The target is a putative 3-methyladenine DNA glycosylase from Actinomycetes.

Target sequence: MIDFSATADLVAPQLLGCTLTHAGVTVRLTEVEAYLGSDDPAAHTYRGRTERNAAMFGPPGRMYVYLSYGIHKAGNIVCAPEGMGQGCLLRAGEVVDGLEIAYRRRGDVPFERLAQGPGNLGQALDLQLPDNGSPVTGPDFVLTPREKTPDWVTGPRVGISKNMDAPLRFWIPGEKTVSARRGRPKQRKPKA

Starting minibinder sequence: MTIKELFKKYKVDESLFDIEPHTRDGGKPAFNVFAQGISEEEYQKIKKASEEFIELHGINLDDQ

Folding the sequences together gives this model.
């Protein structure tokens, strides 16, 4: 079981290979980014708690949804003890169940692009703003542990203008669903 | 046209959310909206303003 009260940089690689089910679609997570709150100039929570980001400072293991470009719903899993404002942005995955539904939401796109990118992943899972504060362990979300720990690598995060070199993006190498291949990956071996 | 000007055009209530502007690869303008408890009607106003912003700036959301 993942301990979501751990910091986001420790939780993020544990999410790789897990599946997340919502609204009839199941996605195996292949790319995740960590945002470390007050220690991380790239995090929205860096400047502290507001009414609009309060869920990020609440109990860990819950979904936080924001709007990319004011349109697409992007999902984060809250991490670290309550009050820390840390989270894992879900950036990419492979749809492994509910393909007909996923294509209905995403349109005529290649299979590997159904949930490639945080907005596309959110659309495939039908994330909505009212999902803020919902536990990822149910009933509306089901997070299922991975059966086998994948190899994973780390590198710079995508689409940020601050703290750009921090190795807080984690992905499964070789997966076609990964949304970006920026920077040289650092190999991180899973613990037995 | 800026996203704030478009929010005014579509009568978006900016007190209901936080906006975080940033720049994506290639220098294109970007932003995120952080909201909790907004109505579907208000979300649709934000979305319409955002769609016009995207069109005006030639942004392709499937690029990332």
């Amino acid at each position: 079981m993942i301990d979501f009260s751990a910091t986001a940089d420790l939780v993020a690689p544990q999410l790789l290979g897990c599946t997340l089910t919502h609204a009839g679609v199941t996605v195996r997570l292949t790319e995740v980014e960590a945002y470390l709150g007050s220690d991380d100039p790239a995090a929205h929570t860096y400047r502290g708690r507001t009414e609009r980001n309060a869920a990020m400072f609440g109990p860990p293991g819950r979904m936080y949804v924001y709007l990319s470009y004011g349109i697409h719903k992007a999902g984060n899993i809250v991490c670290a003890p309550e009050g820390m404002g840390q989270g894992c942005l879900l950036r990419a995955g492979e749809v492994v169940d509910g393909l007909e539904i996923a294509y209905r939401r995403r349109g005529d796109v290649p299979f590997e692009r159904l949930a490639q990118g945080p907005g596309n992943l959110g659309q495939a899972l039908d994330l909505q703003l009212p999902d803020n504060g919902s536990p990822v362990t149910g009933p509306d979300f089901v997070l299922t542990p991975r059966e086998k720990t994948p190899d994973w690598v780390t590198g710079p995060r995508v689409g940020i203008s601050k703290n750009m070199d921090a190795p807080l993006r984690f992905w499964i190498p070789g997966e076609k669903t990964v949304s970006a291949r920026r920077g040289r990956p650092k190999q991180r071996k899973p613990k037995a | 046209m800026t996203i704030k000007e478009l929010f005014k055009k579509y009568k978006v209530d900016e007190s209901l959310f936080d906006i975080e502007p940033h720049t994506r690869d290639g220098g294109k303008p970007a932003f995120n909206v952080f909201a909790q408890g907004i109505s579907e009607e208000e979300y649709q106003k934000i979305k319409k303003a955002s769609e016009e912003f995207i069109e005006l700036h030639g942004i392709n959301l499937d690029d990332q």

Every structure and binding outcome here is computed, not measured.

## Round 1

Binder Phe17 grazes target Arg52, while binder Ser50 hydrogen-bonds to the target's Tyr69 backbone and rests against Gly70 and Ile71. What do Phe17→Tyr and Ser50→Leu do?

Result: The pair is predicted to be damaging, and no reliable binding pose emerges. Leucine cannot make serine's hydrogen bond and may crowd the target loop, though neither mutation is tested alone.

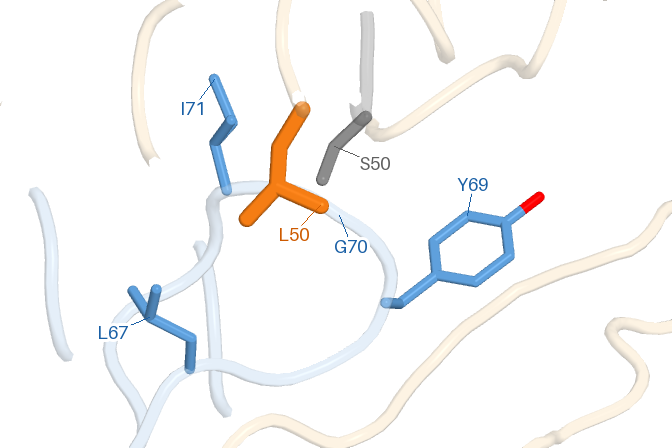
Ser50→Leu beside target Tyr69, Gly70 and Ile71, with the old side chain gray, the new one orange and target residues blue. Only one of the repeated predictions is pictured each time, with dashes for its possible hydrogen bonds; the text follows the consensus of the predictions, so the two can differ.

## Round 2

The backbones of binder Leu16 and Pro29 hydrogen-bond to target Arg52 and Tyr69, respectively, and binder Phe34 lies against target His44, Tyr64 and Tyr66. How do Leu16→Gln, Pro29→Trp and Phe34→Lys fare?

Result: Together they are predicted to be damaging. The binder's placement becomes uncertain, perhaps partly because charged lysine suits that aromatic patch poorly.

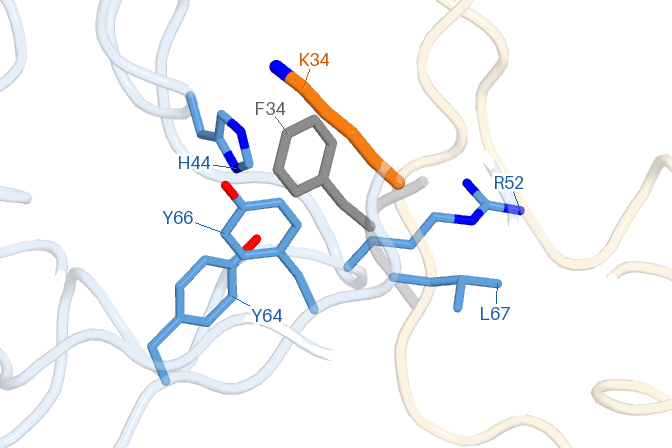
Phe34→Lys near target His44, Tyr64 and Tyr66.

## Round 3

Binder Ala35 hydrogen-bonds through its backbone to target Asn132. What follows from Ala35→Glu?

Result: This single mutation is predicted to be severely damaging, leaving no convincing complex. Glutamate offers the same backbone groups, so its size or charge is the likely problem.

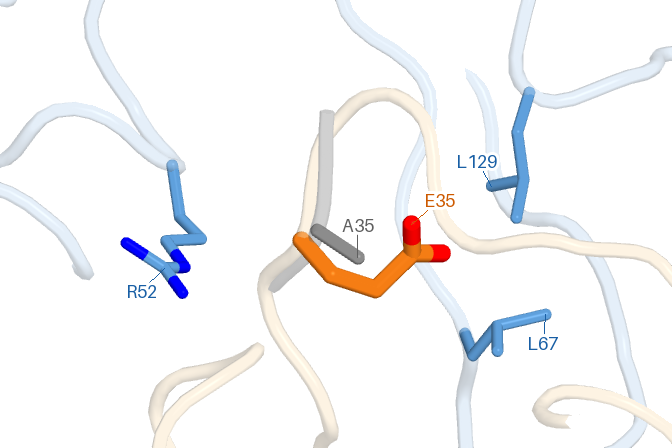
Ala35→Glu with target Arg52, Leu67 and Leu129.

## Round 4

Binder Phe31 and Val33 pair backbones with target Tyr69 and Leu67, respectively, and both touch target Gly70. Binder Ile38 meets target Leu129. What happens with Phe31→Val, Val33→His and Ile38→Phe?

Result: The set is predicted to be damaging, with no dependable pose. A larger, polar histidine may disturb the strand pairing, but the other mutations could contribute.

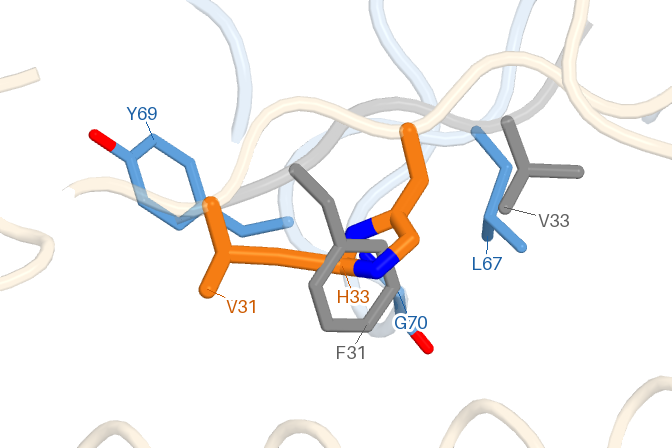
Val33→His and Phe31→Val alongside target Leu67, Tyr69 and Gly70.

## Round 5

Binder Ser15 makes a backbone hydrogen bond to target Arg52, binder His22 brushes target Gly159, and binder Phe31 pairs with target Tyr69. What is the effect of Ser15→Asp, His22→Phe and Phe31→Ile?

Result: They are predicted to be tolerated, without gain, so the starting design remains the current lead. All three positions keep their contacts, probably because backbone bonds can survive side-chain changes. Elsewhere, binder Asp18 gains a salt bridge to target Arg52, while binder Leu16 loses its bond there.

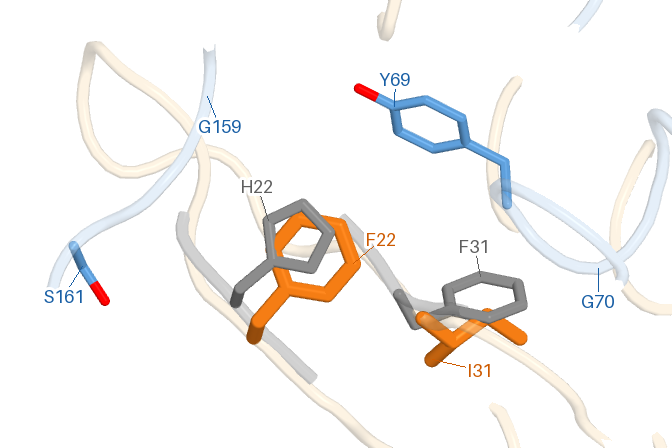
Phe31→Ile and His22→Phe with target Tyr69, Gly70 and Gly159.

## Round 6

Binder Leu16 bonds to target Arg52, binder Val33 pairs with target Leu67, and binder Ile54, on the second helix, leans on target Tyr69 and Ile71. What comes of Leu16→Asp, Val33→Phe and Ile54→Arg?

Result: The prediction is severely damaging, and the binder finds no clear placement. Bulk in the paired strand and charge at a hydrophobic contact are both plausible causes.

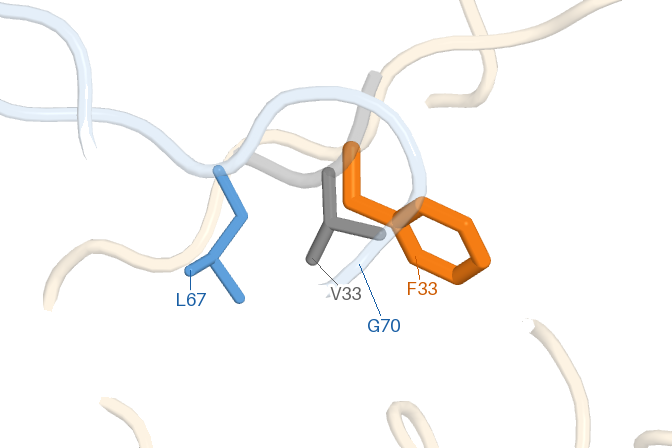
Val33→Phe beside target Leu67 and Gly70.

## Round 7

Phe17, in a binder loop, makes only glancing contact with target Arg52. How does Phe17→Ile fare?

Result: It is predicted to be advantageous and enters the current lead. Isoleucine touches Arg52 just as lightly, so the contacts do not explain the gain.

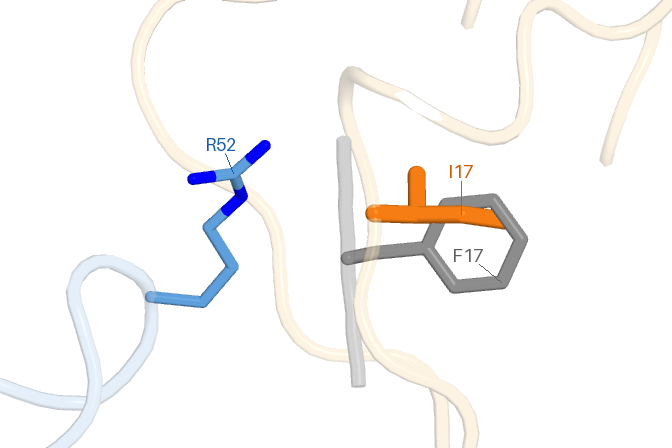
Phe17→Ile near target Arg52.

## Round 8

Binder His22 skims target Gly159, and binder Phe34 covers target His44, Arg52, Tyr64 and Tyr66. What do His22→Tyr and Phe34→Val do?

Result: Predicted to be advantageous as a pair, both are carried forward. Tyr22 still only skims Gly159, while Val34 leaves the aromatic patch and touches target Arg52 and Asn53. Binder Ile17 and Thr23 gain backbone hydrogen bonds to target Arg52 and Ser161, respectively, which may outweigh the lost packing.

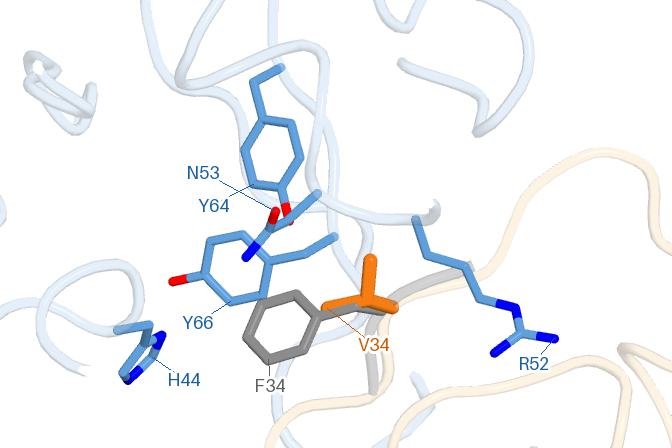
Phe34→Val among target His44, Arg52, Asn53, Tyr64 and Tyr66.

## Round 9

Binder Glu20 hydrogen-bonds to target His44, while the backbones of binder Val33 and Asp62 bond to target Leu67 and Arg182, respectively. What follows from Glu20→Ser, Val33→Met and Asp62→Ser?

Result: This combination is predicted to be damaging. The binder shifts and those bonds disappear, a likely reason for the decline, although Met33 still touches target Leu67 and Gly70.

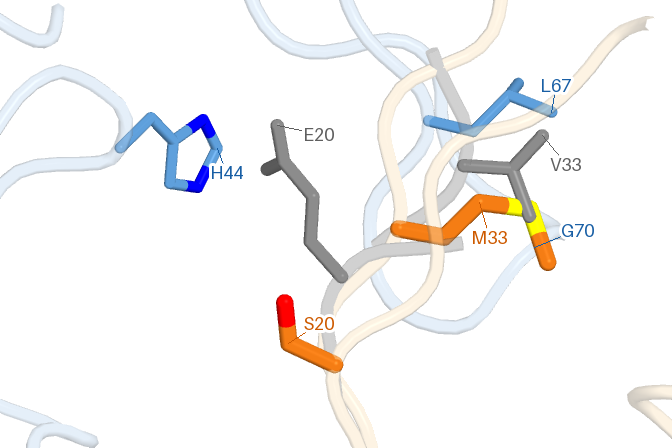
Val33→Met and Glu20→Ser with target His44, Leu67 and Gly70.

## Round 10

Asp18, on the binder's first strand, hydrogen-bonds to target Thr50 and forms a salt bridge with target Arg52. Binder Ile46 contacts target Gly70. What happens with Asp18→Met and Ile46→Val?

Result: The two are predicted to be damaging. Val46 still reaches Gly70, whereas Met18 merely rests against Thr50 and Arg52, suggesting that the lost polar interactions matter.

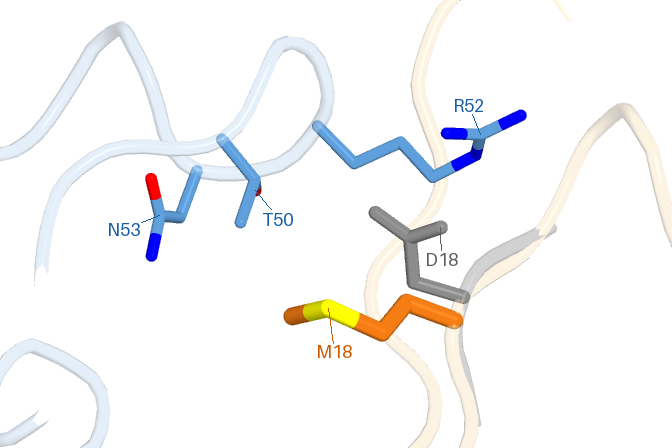
Asp18→Met near target Thr50 and Arg52.

## Round 11

Binder Asp18 engages target Thr50 and Arg52, and binder Val33 sits against target Leu67 and Gly70. How do Asp18→Asn and Val33→Met fare?

Result: They are predicted to be severely damaging, and no trustworthy pose remains. Removing the charge opposite Arg52 may compound the strain of a longer side chain in the paired strand.

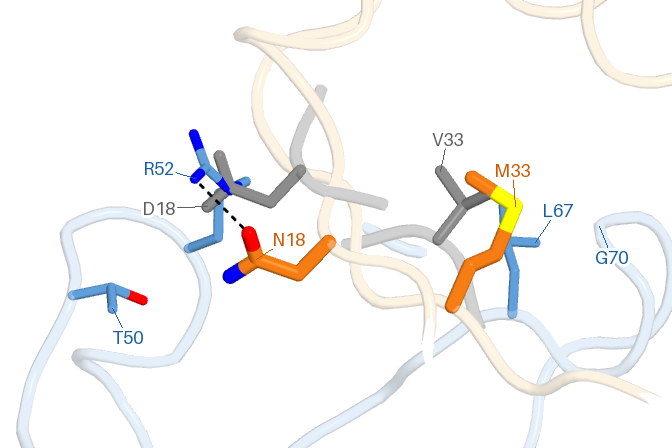
Val33→Met and Asp18→Asn with target Thr50, Arg52, Leu67 and Gly70.

## Round 12

The binder's C-terminal Gln64 lies against target Tyr69. What does Gln64→Phe do?

Result: The mutation is predicted to be tolerated, leaving the current lead unchanged. Phe64 contacts target Ser68 and His72, and its backbone bonds to target Asn120. Binder Leu61 loses contact with His72, so gains and losses may cancel.

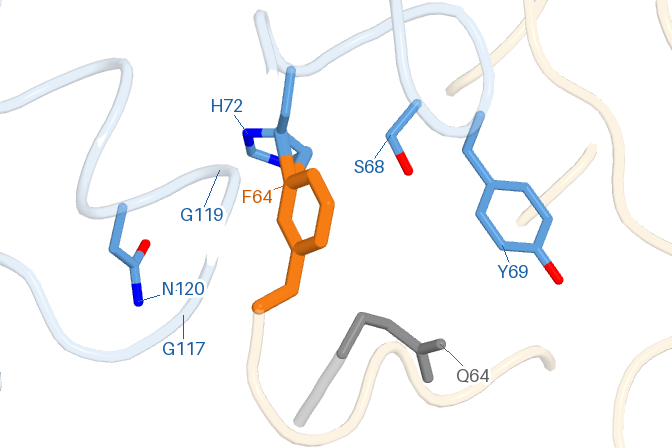
Gln64→Phe among target Ser68, Tyr69, His72 and Asn120.

## Round 13

Ile38, in a binder loop, makes a hydrophobic contact with target Leu129. What is the effect of Ile38→Tyr?

Result: Tyrosine is predicted to be damaging here. It still meets Leu129, but binder Ile17 and Gln36 lose hydrogen bonds to target Arg52, and binder Val33 loses touch with target Gly70. The larger ring may displace nearby parts of the interface.

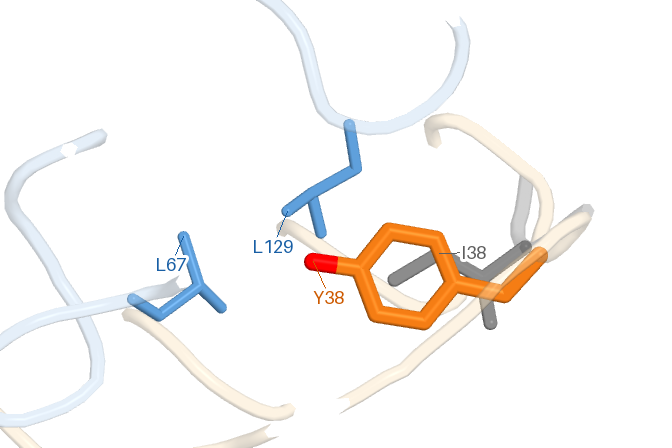
Ile38→Tyr beside target Leu67 and Leu129.

## Round 14

Binder Gly26 has no lasting target contact, while binder Ile59 rests on target Tyr69. What comes of the loop mutations Gly26→Gln and Ile59→Thr?

Result: Jointly they are predicted to be damaging. Gln26 makes no steady contact and Thr59 stays on Tyr69, while binder Arg24 approaches the like-charged target Arg182. Repulsion, a less hydrophobic contact or lost glycine flexibility could each contribute.

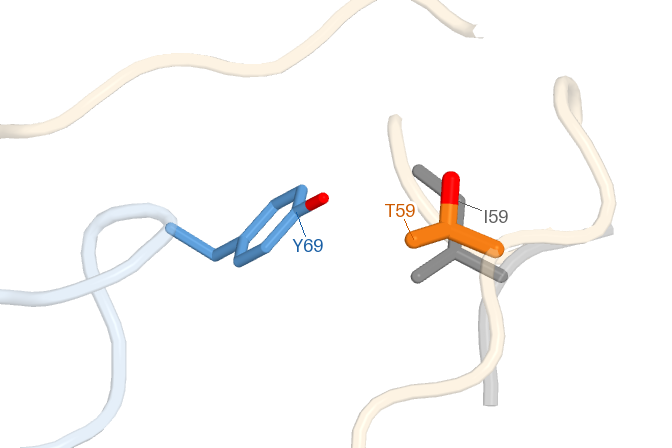
Ile59→Thr next to target Tyr69.

## Round 15

Binder Val34 touches target Arg52 and Asn53, binder Ile54 touches target Tyr69 and Ile71, and binder Gln64 also meets Tyr69. What do Val34→Phe, Ile54→Val and Gln64→Phe do?

Result: The trio is predicted to be strongly advantageous and is kept. Phe34 regains target His44, Tyr64 and Tyr66. Val54 keeps only Tyr69, which binder Phe53 now also touches. Phe64 lies against target Tyr69 and Gly159, with backbone bonds to target His72 and Gly119. Fuller aromatic packing may explain the gain; Gln64→Phe alone was neutral, so any benefit from it seems to depend on the other mutations.

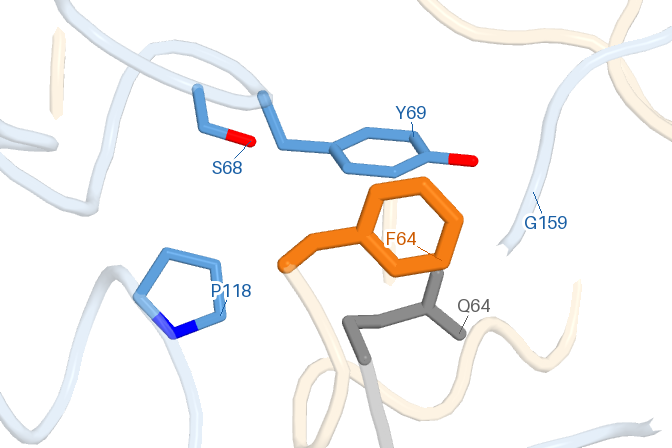
Gln64→Phe with target Ser68, Tyr69, Pro118 and Gly159.

## The final design

The best design comes from round 15 and is predicted to be far better than the start. It carries Phe17→Ile, His22→Tyr, Ile54→Val and Gln64→Phe, with Phe34 restored.

Final sequence: MTIKELFKKYKVDESLIDIEPYTRDGGKPAFNVFAQGISEEEYQKIKKASEEFVELHGINLDDF

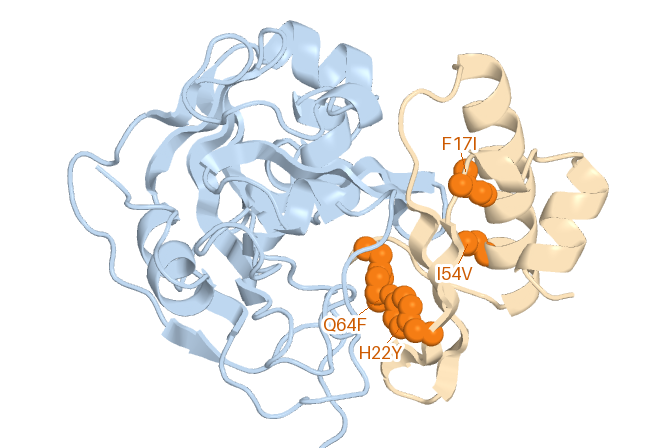
The whole final complex, with the target pale blue, the binder pale orange and side chains that differ from the start as orange spheres.

## What this target wants

The predictions favor a binder strand whose positions 31 and 33 pair with the backbone of target Tyr69 and Leu67. Binder position 31 accepts phenylalanine or isoleucine, while 33 appears to need compact valine. Phenylalanine at 34 covers the target's aromatic patch in the best design, although valine is workable.

Around target Tyr69, they favor hydrophobic side chains at binder positions 53, 54, 59, 61 and 64, with a small hydrogen-bonding serine at 50. Elsewhere, they favor aspartate at 18 facing target Arg52, and isoleucine at 17 and 38.

The clearest things to avoid in the binder are glutamate at 35 and tyrosine at 38, each predicted to be damaging alone. Larger residues at 33 and loss of the charge at 18 also look unfavorable, though that evidence comes only from combined mutations.